# Shaping an antibody Fv against a YfcL family protein

The target is a YfcL family protein: MGSSMDFDQLVEQLETVFDEAVVSGTDDELFASGYLRGHFDLVVAQLEMAGETQPENIMPALREAVHKTRHELSPADQAHINNVIDKLALKATNGNAA

The starting Fv, with its heavy chain (HC) and light chain (LC) each numbered sequentially: VH: QVQLVQSGAEVKKPGASVKVSCKASGYTFTDYFLHWVRQAPGQGLEWMGYIIPLGGRTSYHQNFKDRVTMTRDTSISTAYMELSRLRSDDTAVYYCARQKEMKPNDYHLDIWGQGTTVTVSS VL: DIVMSQSPSSLSASVGDRVTITCKSSQSLYLSSIASHLLAWYQQKPGKSPKLLIYWASTRASGVPDRFSGSGSGTDFTLTISSLQPEDFATYYCQQDRGVITFGQGTKLEIK

Predicted structure:
């Protein structure tokens, strides 16, 4: 198997991070995951409509979307969000590291 | 005129599935998130999830994730919510509702369908 | 999930009265980008779907009469009807969306 995950497969893997937070997360993890899930869903929809469905496009687009809104967040909220971003990045690296 | 028109009332037996439709008019269907909210008789409102009609992506409340499927058909500006393995406590009015702006983390619902009554009884 | 607690569960009031309904969240609903709180109020008349009254704690939705106002901060919020009208007989719900959307249990307002 020489190929990495395709776009849809990576999306599904990234969704497991959000699902885990909902089931077993602290209140701060629930907030951070909910915040990111909204941005993630919109980013994925926008990439699909633009025909930019390479799996490596997801995490940079998500980071950019969150970066644009970082000033609305307290330092503590930003830290919680960055922790979830790190979990997502790890999933994406494992999916794309073929 | 902006409106959401839902399909008619349903009577189901336990274990069955129900699929409710929600037709949008008067606005660009793909520009807004669409939410589903239910209300059991004499009870408050319970959020079930949303669909982004642009692309069809969904997010479900954990209580419904294994039984609910939300879909849409953009050619007819219609969203659908299907709930499977129905139980008597799924008896409720089911609403579709439009999020005022297509913006994450700002989910206030400005336009609501008229509701669809689903009754689950033996 | 963020718990939303409304009080009272029901009340009776006369036309012309000033009515207040409170809503308390288990966590702060503040969001700095809007310099406000992710809290909405809905009105639901018997047999009808909910209608958005207030969003961002204090912003009236389009077409909502001036007698409806929202206030509060952090975890404590109030919906006020300054001069109750006969058409205001309804159940009122608060809703938060800082986390997974949750609603208060509702406050039933009956006109004497």
């Amino acid at each position: 198997m020489g190929s990495s995950m395709d776009f849809d497969q990576l999306v599904e893997q990234l969704e497991t991070v959000f699902d885990e937070a909902v089931v077993s997360g602290t209140d701060d993890e629930l907030f951070a995951s909910g915040y990111l899930r909204g941005h993630f869903d919109l980013v994925v929809a926008q990439l699909e409509m633009a025909g930019e469905t390479q799996p490596e496009n997801i995490m940079p687009a998500l980071r950019e979307a969150v970066h644009k809104t970082r000033h609305e967040l307290s330092p503590a909220d930003q830290a919680h969000i960055n922790n979830v971003i790190d979990k997502l990045a790890l999933k994406a690296t494992n999916g794309n590291a073929a | 005129q902006v409106q959401l028109v839902q399909s008619g009332a349903e009577v189901k037996k336990p274990g069955a599935s129900v699929k409710v439709s929600c037709k949008a008019s008067g606005y660009t269907f793909t520009d807004y998130f669409l939410h589903w909210v239910r209300q059991a008789p004499g009870q408050g409102l319970e959020w079930m999830g949303y669909i982004i009609p642009l692309g069809g992506r969904t997010s479900y409340h954990q209580n419904f994730k294994d039984r609910v499927t939300m879909t849409r058909d953009t050619s007819i500006s219609t969203a659908y919510m299907e709930l499977s393995r129905l139980r008597s406590d799924d008896t409720a009015v089911y609403y579709c509702a439009r999020q005022k702006e297509m913006k994450p983390n700002d989910y206030h619902l400005d336009i609501w369908g008229q509701g669809t009554t689903v009754t689950v009884s033996s | 999930d963020i718990v939303m607690s409304q009080s009272p569960s029901s009340l009776s009031a006369s036309v012309g009265d000033r009515v207040t309904i409170t809503c308390k969240s288990s966590q702060s609903l503040y969001l700095s980008s809007i310099a406000s709180h992710l809290l909405a109020w809905y009105q639901q008349k018997p047999g009808k779907s909910p209608k958005l009254l207030i969003y961002w704690a204090s912003t009236r939705a389009s077409g909502v009469p001036d007698r409806f106002s929202g206030s509060g901060s952090g975890t404590d919020f109030t919906l006020t009807i300054s001069s109750l009208q006969p058409e205001d007989f309804a159940t009122y719900y608060c809703q938060q969306d800082r986390g997974v959307i949750t609603f208060g249990q509702g406050t039933k307002l009956e006109i004497k």

All structures and binding outcomes here are computed predictions, with no measured affinities behind them.

## Trial 1

Do we gain, lose or stay level by changing HC isoleucine 52 to phenylalanine? The prediction is a loss. In CDR-H2, HC Ile52 rests against the target's Asp41. The larger ring may fit poorly in this setting, but the variant cannot be placed reliably enough to tell. The starting design remains our baseline.

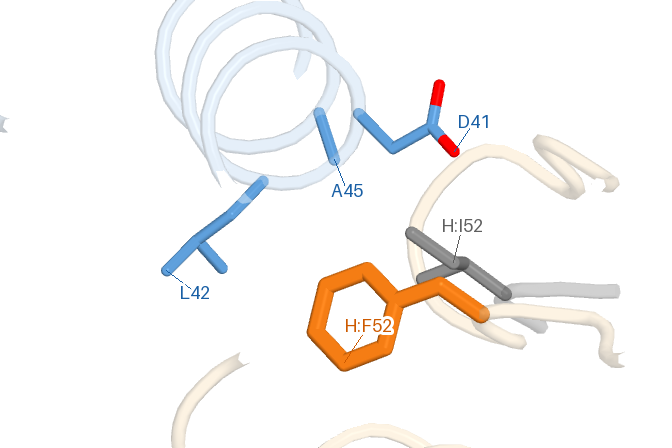
HC isoleucine 52 to phenylalanine beside target Asp41, Leu42 and Ala45, with the old side chain gray, the new one orange and target residues blue. Here and below, any dashes link polar atoms that lie close in one sampled model; some don't hold up in repeat predictions, and the text doesn't count them.

## Trial 2

How would binding shift if we changed LC serine 32 to arginine? It would probably stay about the same. This CDR-L1 serine hydrogen-bonds to the backbone of target His71 and Glu72. Arginine could in principle pair with that glutamate, but its position is uncertain and no benefit appears, so serine stays.

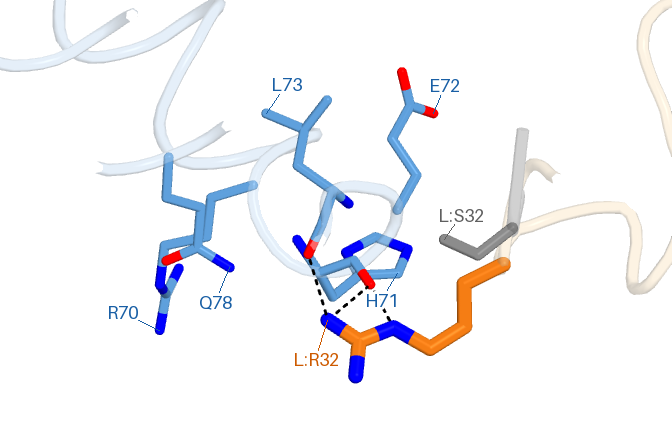
LC serine 32 to arginine, near target His71, Glu72 and Leu73.

## Trial 3

What happens to the interaction when HC asparagine 105 and LC arginine 98 both go to phenylalanine? It is predicted to diminish. HC Asn105, in CDR-H3, lies against target Tyr35 and hydrogen-bonds to its backbone. LC Arg98, in CDR-L3, touches target Phe31 and forms a salt bridge with Asp77. A phenyl ring can make neither polar bond, though without a dependable structure we cannot apportion the blame.

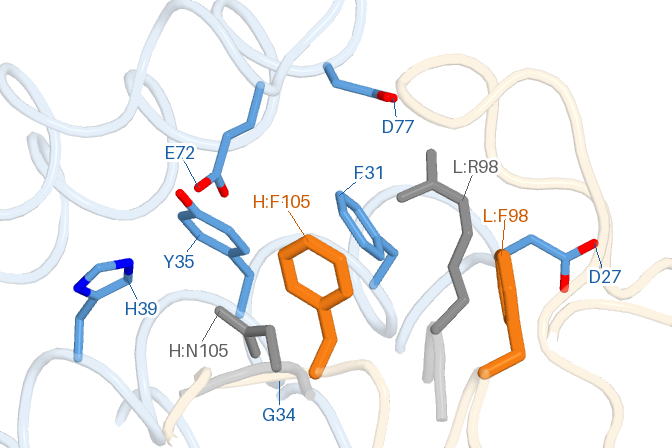
HC asparagine 105 and LC arginine 98, each to phenylalanine, with target Phe31, Tyr35 and Asp77.

## Trial 4

Is binding worse or better with HC lysine 100 to arginine and HC asparagine 105 to threonine? Worse, by prediction. HC Lys100 has no stable contact with the target, which casts suspicion on the shorter, branched threonine: it may miss the backbone of target Tyr35. The variant's binding geometry is unresolved, however, and either change could matter.

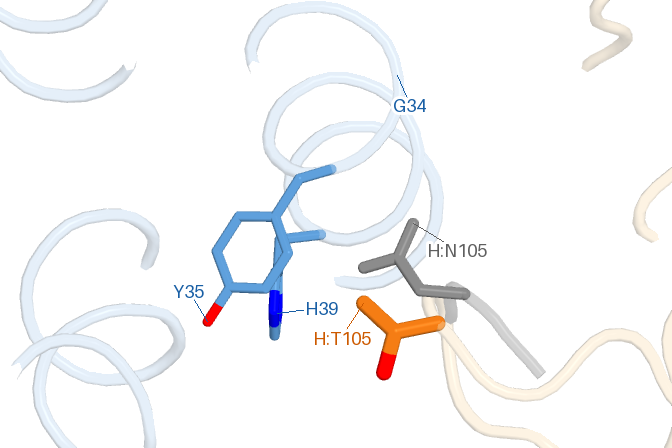
HC asparagine 105 to threonine, beside target Gly34, Tyr35 and His39.

## Trial 5

Gain, loss or no difference from LC isoleucine 34 to leucine with LC glycine 99 to alanine? A predicted gain, and both enter the baseline. The contacts do not explain it. Neither position, in CDR-L1 and CDR-L3 respectively, steadily touches the target before or after, and LC Ser32 even loses hydrogen bonds to the backbone of target His71 and Glu72. Alanine might stiffen its loop, or leucine might settle better within the antibody.

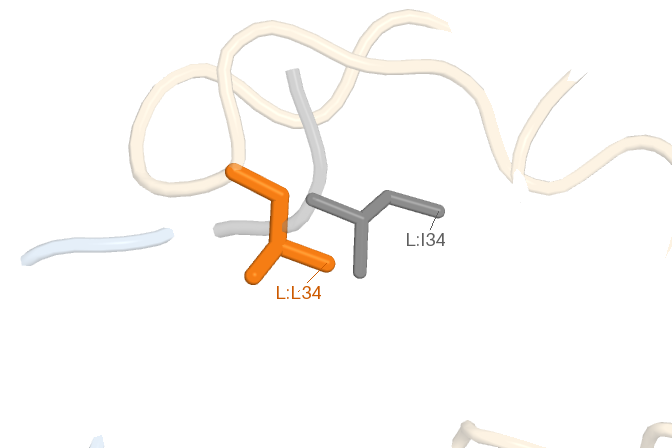
LC isoleucine 34 to leucine, with no target residue close enough to draw.

## Trial 6

How would binding respond to HC threonine 58 to glutamate plus HC proline 104 to asparagine? It would likely weaken sharply. HC Thr58 makes a backbone hydrogen bond with target Arg37, while HC Pro104 nestles against target Gly38, His39 and Leu42. No trustworthy complex emerges. Trading a rigid, nonpolar ring for a flexible amide could spoil that fit, but the glutamate may contribute too.

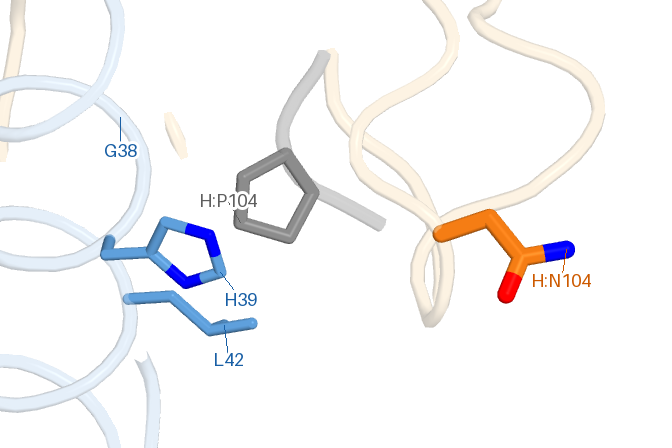
HC proline 104 to asparagine, laid onto the earlier design's pose, with target Gly38, His39 and Leu42.

## Trial 7

How does HC serine 59 to glutamate alter the interaction? The computed interaction is greatly diminished. This small CDR-H2 residue only grazes target Arg37 and Asp41. Glutamate might seem a partner for the arginine, but it would also bring bulk and negative charge near the aspartate. Crowding or repulsion is plausible, with no reliable structure to confirm either.

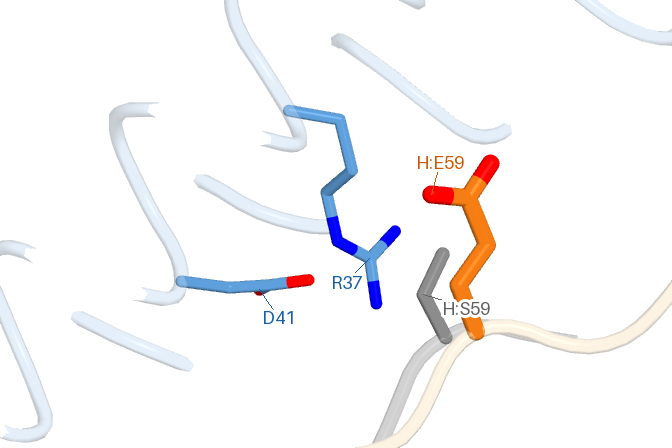
HC serine 59 to glutamate, near target Arg37 and Asp41.

## Trial 8

Is binding worse or better with HC arginine 57 to tryptophan and HC proline 104 to isoleucine? Far worse, the prediction says. Although near the like charge of target Arg37, HC Arg57 forms salt bridges with target Glu15 and Asp41 and leans on Phe40 and Val44. Tryptophan cannot supply that charge, and isoleucine lacks proline's backbone constraint. Either could be costly, and the new contacts are unknown.

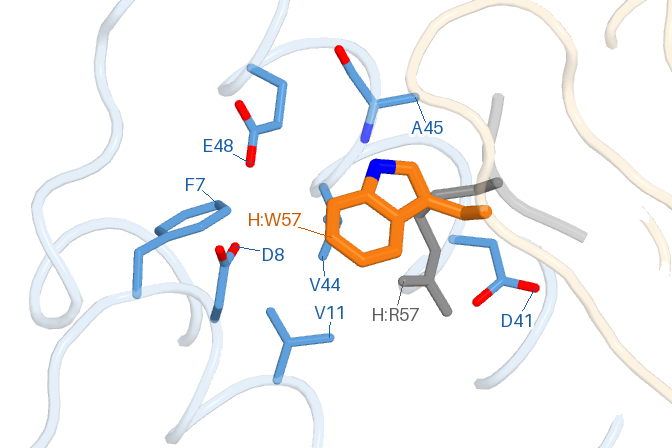
HC arginine 57 to tryptophan, among target Asp8, Val11, Asp41, Val44 and Glu48.

## Trial 9

Do we gain, lose or stay level with HC isoleucine 52 to phenylalanine and LC arginine 98 to phenylalanine? The predicted loss is large. The pair replaces the isoleucine lying against target Asp41 and removes the charge that pairs with target Asp77. The model finds no convincing arrangement, suggesting that this baseline does not accommodate the rings well.

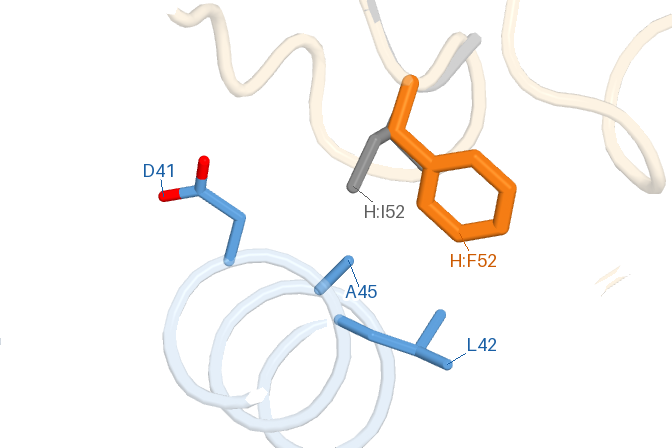
HC isoleucine 52 to phenylalanine, laid onto the earlier design's pose, with target Asp41, Leu42 and Ala45.

## Trial 10

Which way would binding move with HC asparagine 105 to threonine and LC serine 32 to glutamine? It would likely weaken. Locally, little looks amiss: threonine keeps the contact with target Tyr35, and where serine only brushed the target, LC Gln32 makes a backbone-to-backbone hydrogen bond with Glu72 and touches Leu73. But HC Met102 and HC Pro104 both lose their packing against target Leu42, which may outweigh those additions.

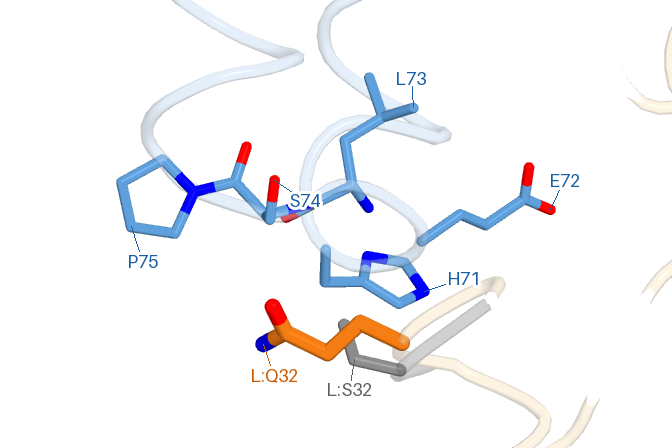
LC serine 32 to glutamine, alongside target His71, Glu72, Leu73 and Ser74.

## Trial 11

What does LC tyrosine 30 to serine do to the interaction? It is predicted to enhance it, and serine joins the baseline. Neither side chain holds a lasting contact with the target, so the contacts offer no explanation. Perhaps removing a bulky ring lets CDR-L1 sit differently.

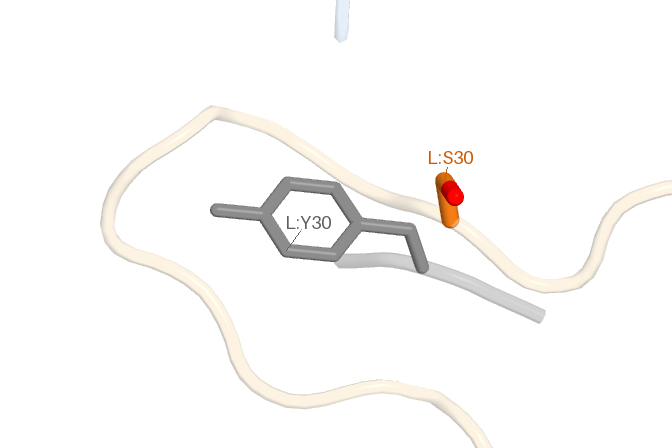
LC tyrosine 30 to serine, with no target residue near enough to show.

## Trial 12

On this baseline, is binding worse or better with HC isoleucine 52 to phenylalanine? Worse, as modelled. The ring exchanges isoleucine's contact with target Asp41 for Leu42 and Ala45. HC Leu54 also reaches target Ala45, and LC Arg98 gains a salt bridge with target Asp28. However, HC Phe33 comes off target Leu42 and HC Tyr50 stops packing against target Asp41, so the ring seems to gain its place at its neighbors' expense.

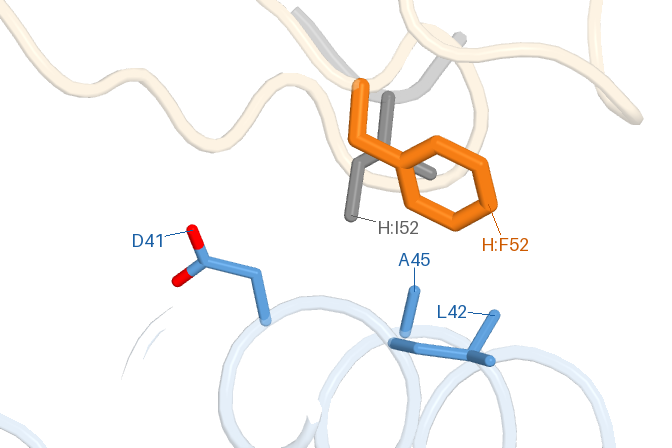
HC isoleucine 52 to phenylalanine, with target Asp41, Leu42 and Ala45.

## Trial 13

Gain, loss or no difference from HC lysine 103 to histidine with LC aspartate 97 to asparagine? A computed loss. HC Lys103, in CDR-H3, forms a salt bridge with target Glu72, whereas the shorter, mostly neutral histidine merely skims Thr69 and Glu72. HC Arg57 also leaves target Phe40. The missing charge pair is a likely cause, although LC position 97, which makes no steady target contact either way, could act indirectly.

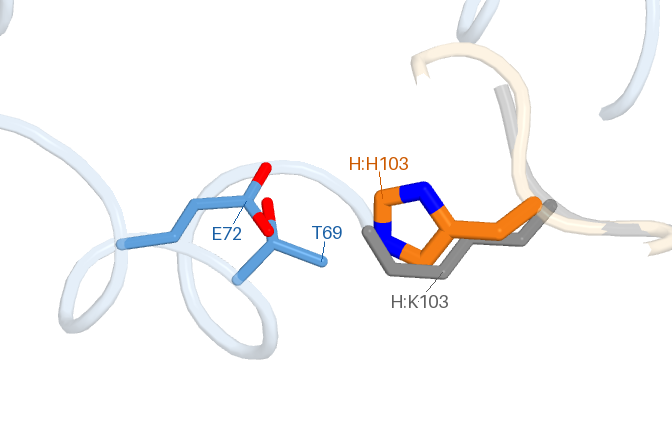
HC lysine 103 to histidine, near target Thr69 and Glu72.

## Trial 14

How would binding shift with HC asparagine 105 to phenylalanine and LC leucine 31 to tyrosine? It would probably weaken. The tyrosine keeps leucine's contact with target Glu72 and adds a hydrogen bond. The phenylalanine lies against target Phe31 and Tyr35 but gives up the bond to Tyr35's backbone. Meanwhile HC Phe33, Tyr50 and Arg57 lose packing against target Leu42, Asp41 and Phe40, respectively. The new contacts apparently do not repay those losses.

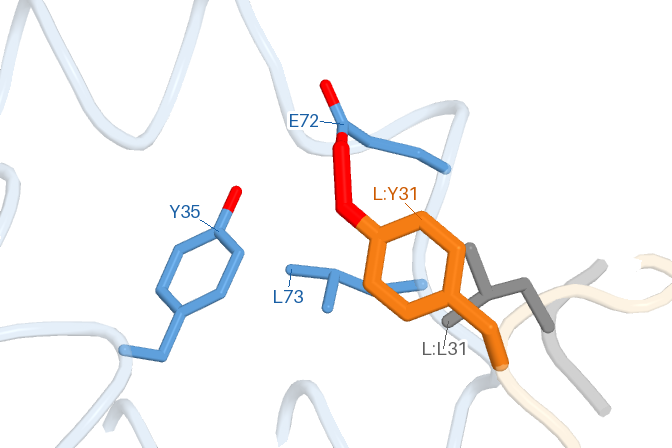
LC leucine 31 to tyrosine, with target Tyr35, Glu72 and Leu73.

## Trial 15

How do HC isoleucine 52 to phenylalanine and LC arginine 98 to phenylalanine alter the interaction on the present baseline? The predicted interaction is enhanced, and both are carried forward.

The antibody shifts on the target. HC Phe52 meets target Ala45 and Met49, more natural company for a nonpolar side chain than isoleucine's Asp41. LC Phe98 gives up the salt bridge to target Asp77 but stays against Phe31, ring to ring. HC Phe33 gains target Asp41 and Ala45, and HC Leu54 gains target Glu48. HC Arg57 loses target Glu15 and Phe40 but escapes the like charge of Arg37.

This variant differs from that of trial 9 only by LC Ser30, and from that of trial 12 only by LC Phe98. The benefit therefore appears to depend on the combination.

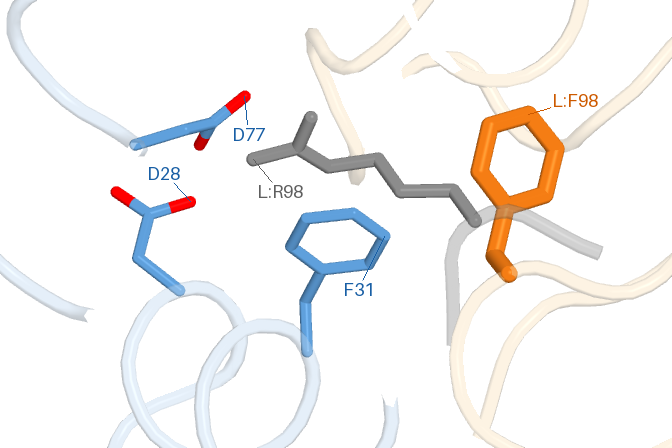
LC arginine 98 to phenylalanine, beside target Asp28, Phe31 and Asp77.

## Trial 16

Is binding worse or better with LC leucine 34 to isoleucine and LC phenylalanine 98 to tyrosine? It is expected to be far worse. LC residue 34 moves from target Glu72 to Phe31, while the tyrosine keeps Phe31 and hydrogen-bonds to the backbone of target Asp27. Across the interface, HC Phe33 loses target Asp41 and Leu42, and HC Leu54 loses target Glu48. HC Arg57 regains salt bridges with target Glu15 and Asp41, but again sits near Arg37. Modest light-chain changes seem to unsettle heavy-chain packing.

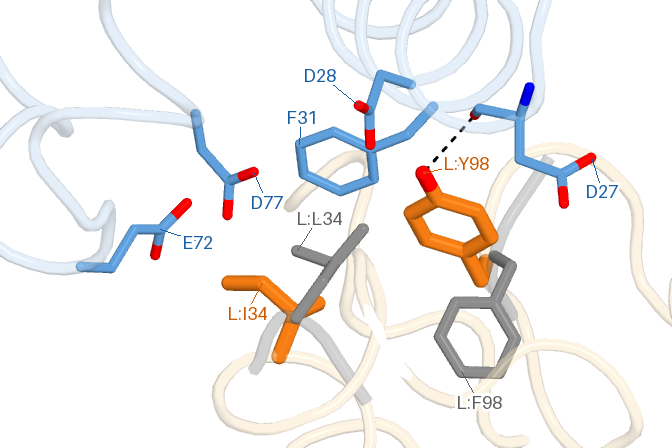
LC leucine 34 to isoleucine and LC phenylalanine 98 to tyrosine, with the old binder laid onto the new pose, near target Asp27, Phe31 and Glu72.

## Trial 17

Do we gain, lose or stay level with HC asparagine 105 to isoleucine and LC alanine 99 to tryptophan? The prediction is a heavy loss. Isoleucine's side chain cannot hydrogen-bond to the backbone of target Tyr35. LC Ala99 by now touches target Phe31, where tryptophan may be too large. With no credible placement of the variant, we cannot separate these effects.

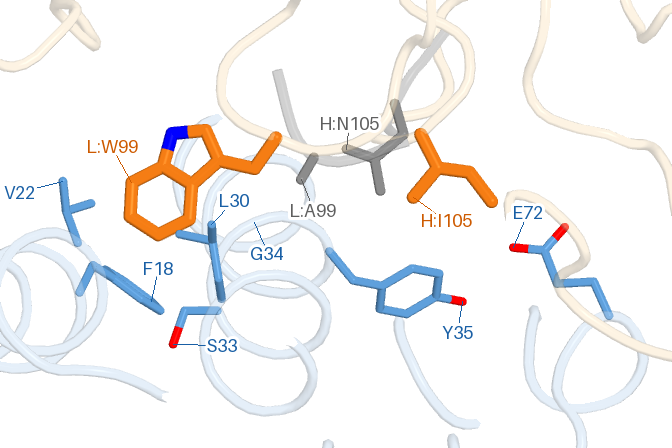
LC alanine 99 to tryptophan and HC asparagine 105 to isoleucine, with target Leu30, Gly34 and Tyr35.

## Trial 18

How would binding move with HC asparagine 105 to serine alone? It would likely weaken greatly. Serine is polar too, but it may be too short to both lie against target Tyr35 and bond to its backbone, as asparagine does. The new geometry is uncertain, yet here the loss belongs to this change alone.

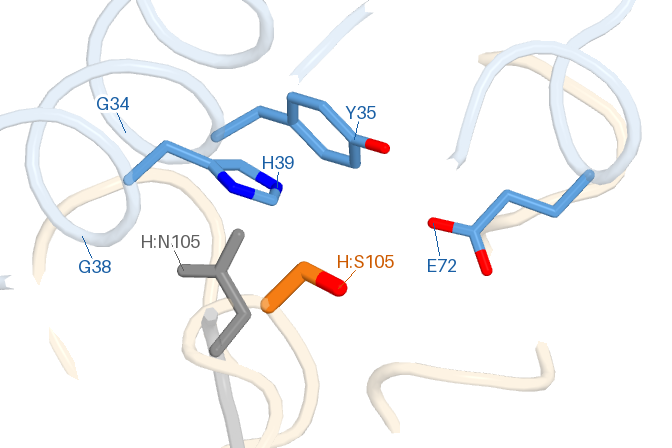
HC asparagine 105 to serine, near target Gly34, Tyr35, Gly38 and His39.

## What this target wants from a binder

The best design is that of trial 15, predicted to bind far better than the start. It carries HC isoleucine 52 to phenylalanine and, in the LC, tyrosine 30 to serine, isoleucine 34 to leucine, arginine 98 to phenylalanine and glycine 99 to alanine.

Its sequence: VH: QVQLVQSGAEVKKPGASVKVSCKASGYTFTDYFLHWVRQAPGQGLEWMGYIFPLGGRTSYHQNFKDRVTMTRDTSISTAYMELSRLRSDDTAVYYCARQKEMKPNDYHLDIWGQGTTVTVSS VL: DIVMSQSPSSLSASVGDRVTITCKSSQSLSLSSLASHLLAWYQQKPGKSPKLLIYWASTRASGVPDRFSGSGSGTDFTLTISSLQPEDFATYYCQQDFAVITFGQGTKLEIK

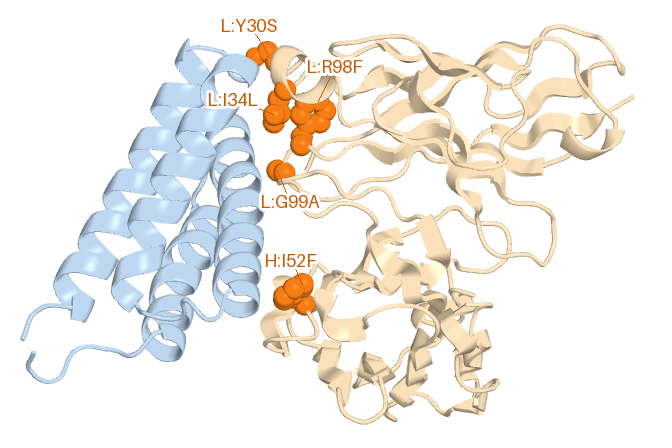
The whole final complex, with the target pale blue, the binder pale orange and side chains that differ from the start as orange spheres.

The predictions favor nonpolar and aromatic side chains along the target's helical surface from His39 to Met49, supplied by HC Phe33, Phe52, Leu54, Met102 and Pro104. A second patch surrounds target Phe31, with LC Leu31, Phe98 and the small Ala99. The phenylalanines at HC 52 and LC 98 improve the design only where they appear together with LC Ser30.

They also favor well-placed polar groups. HC Asn105 bonds to the backbone of target Tyr35, and every variant replacing it fares worse. HC Tyr50 and Thr58 hydrogen-bond to target Asp41 and Arg37, respectively. Positive side chains meet the target's acids, HC Arg57 pairing with Asp8 and Glu48, and HC Lys65 with Asp19.

The predictions argue against glutamate at HC 59 and, on the less direct evidence of paired changes, against replacing HC Arg57, Lys103 or Pro104, or putting a large ring at LC 99. They also disfavor new hydrogen bonds that come at the cost of packing around target Leu42.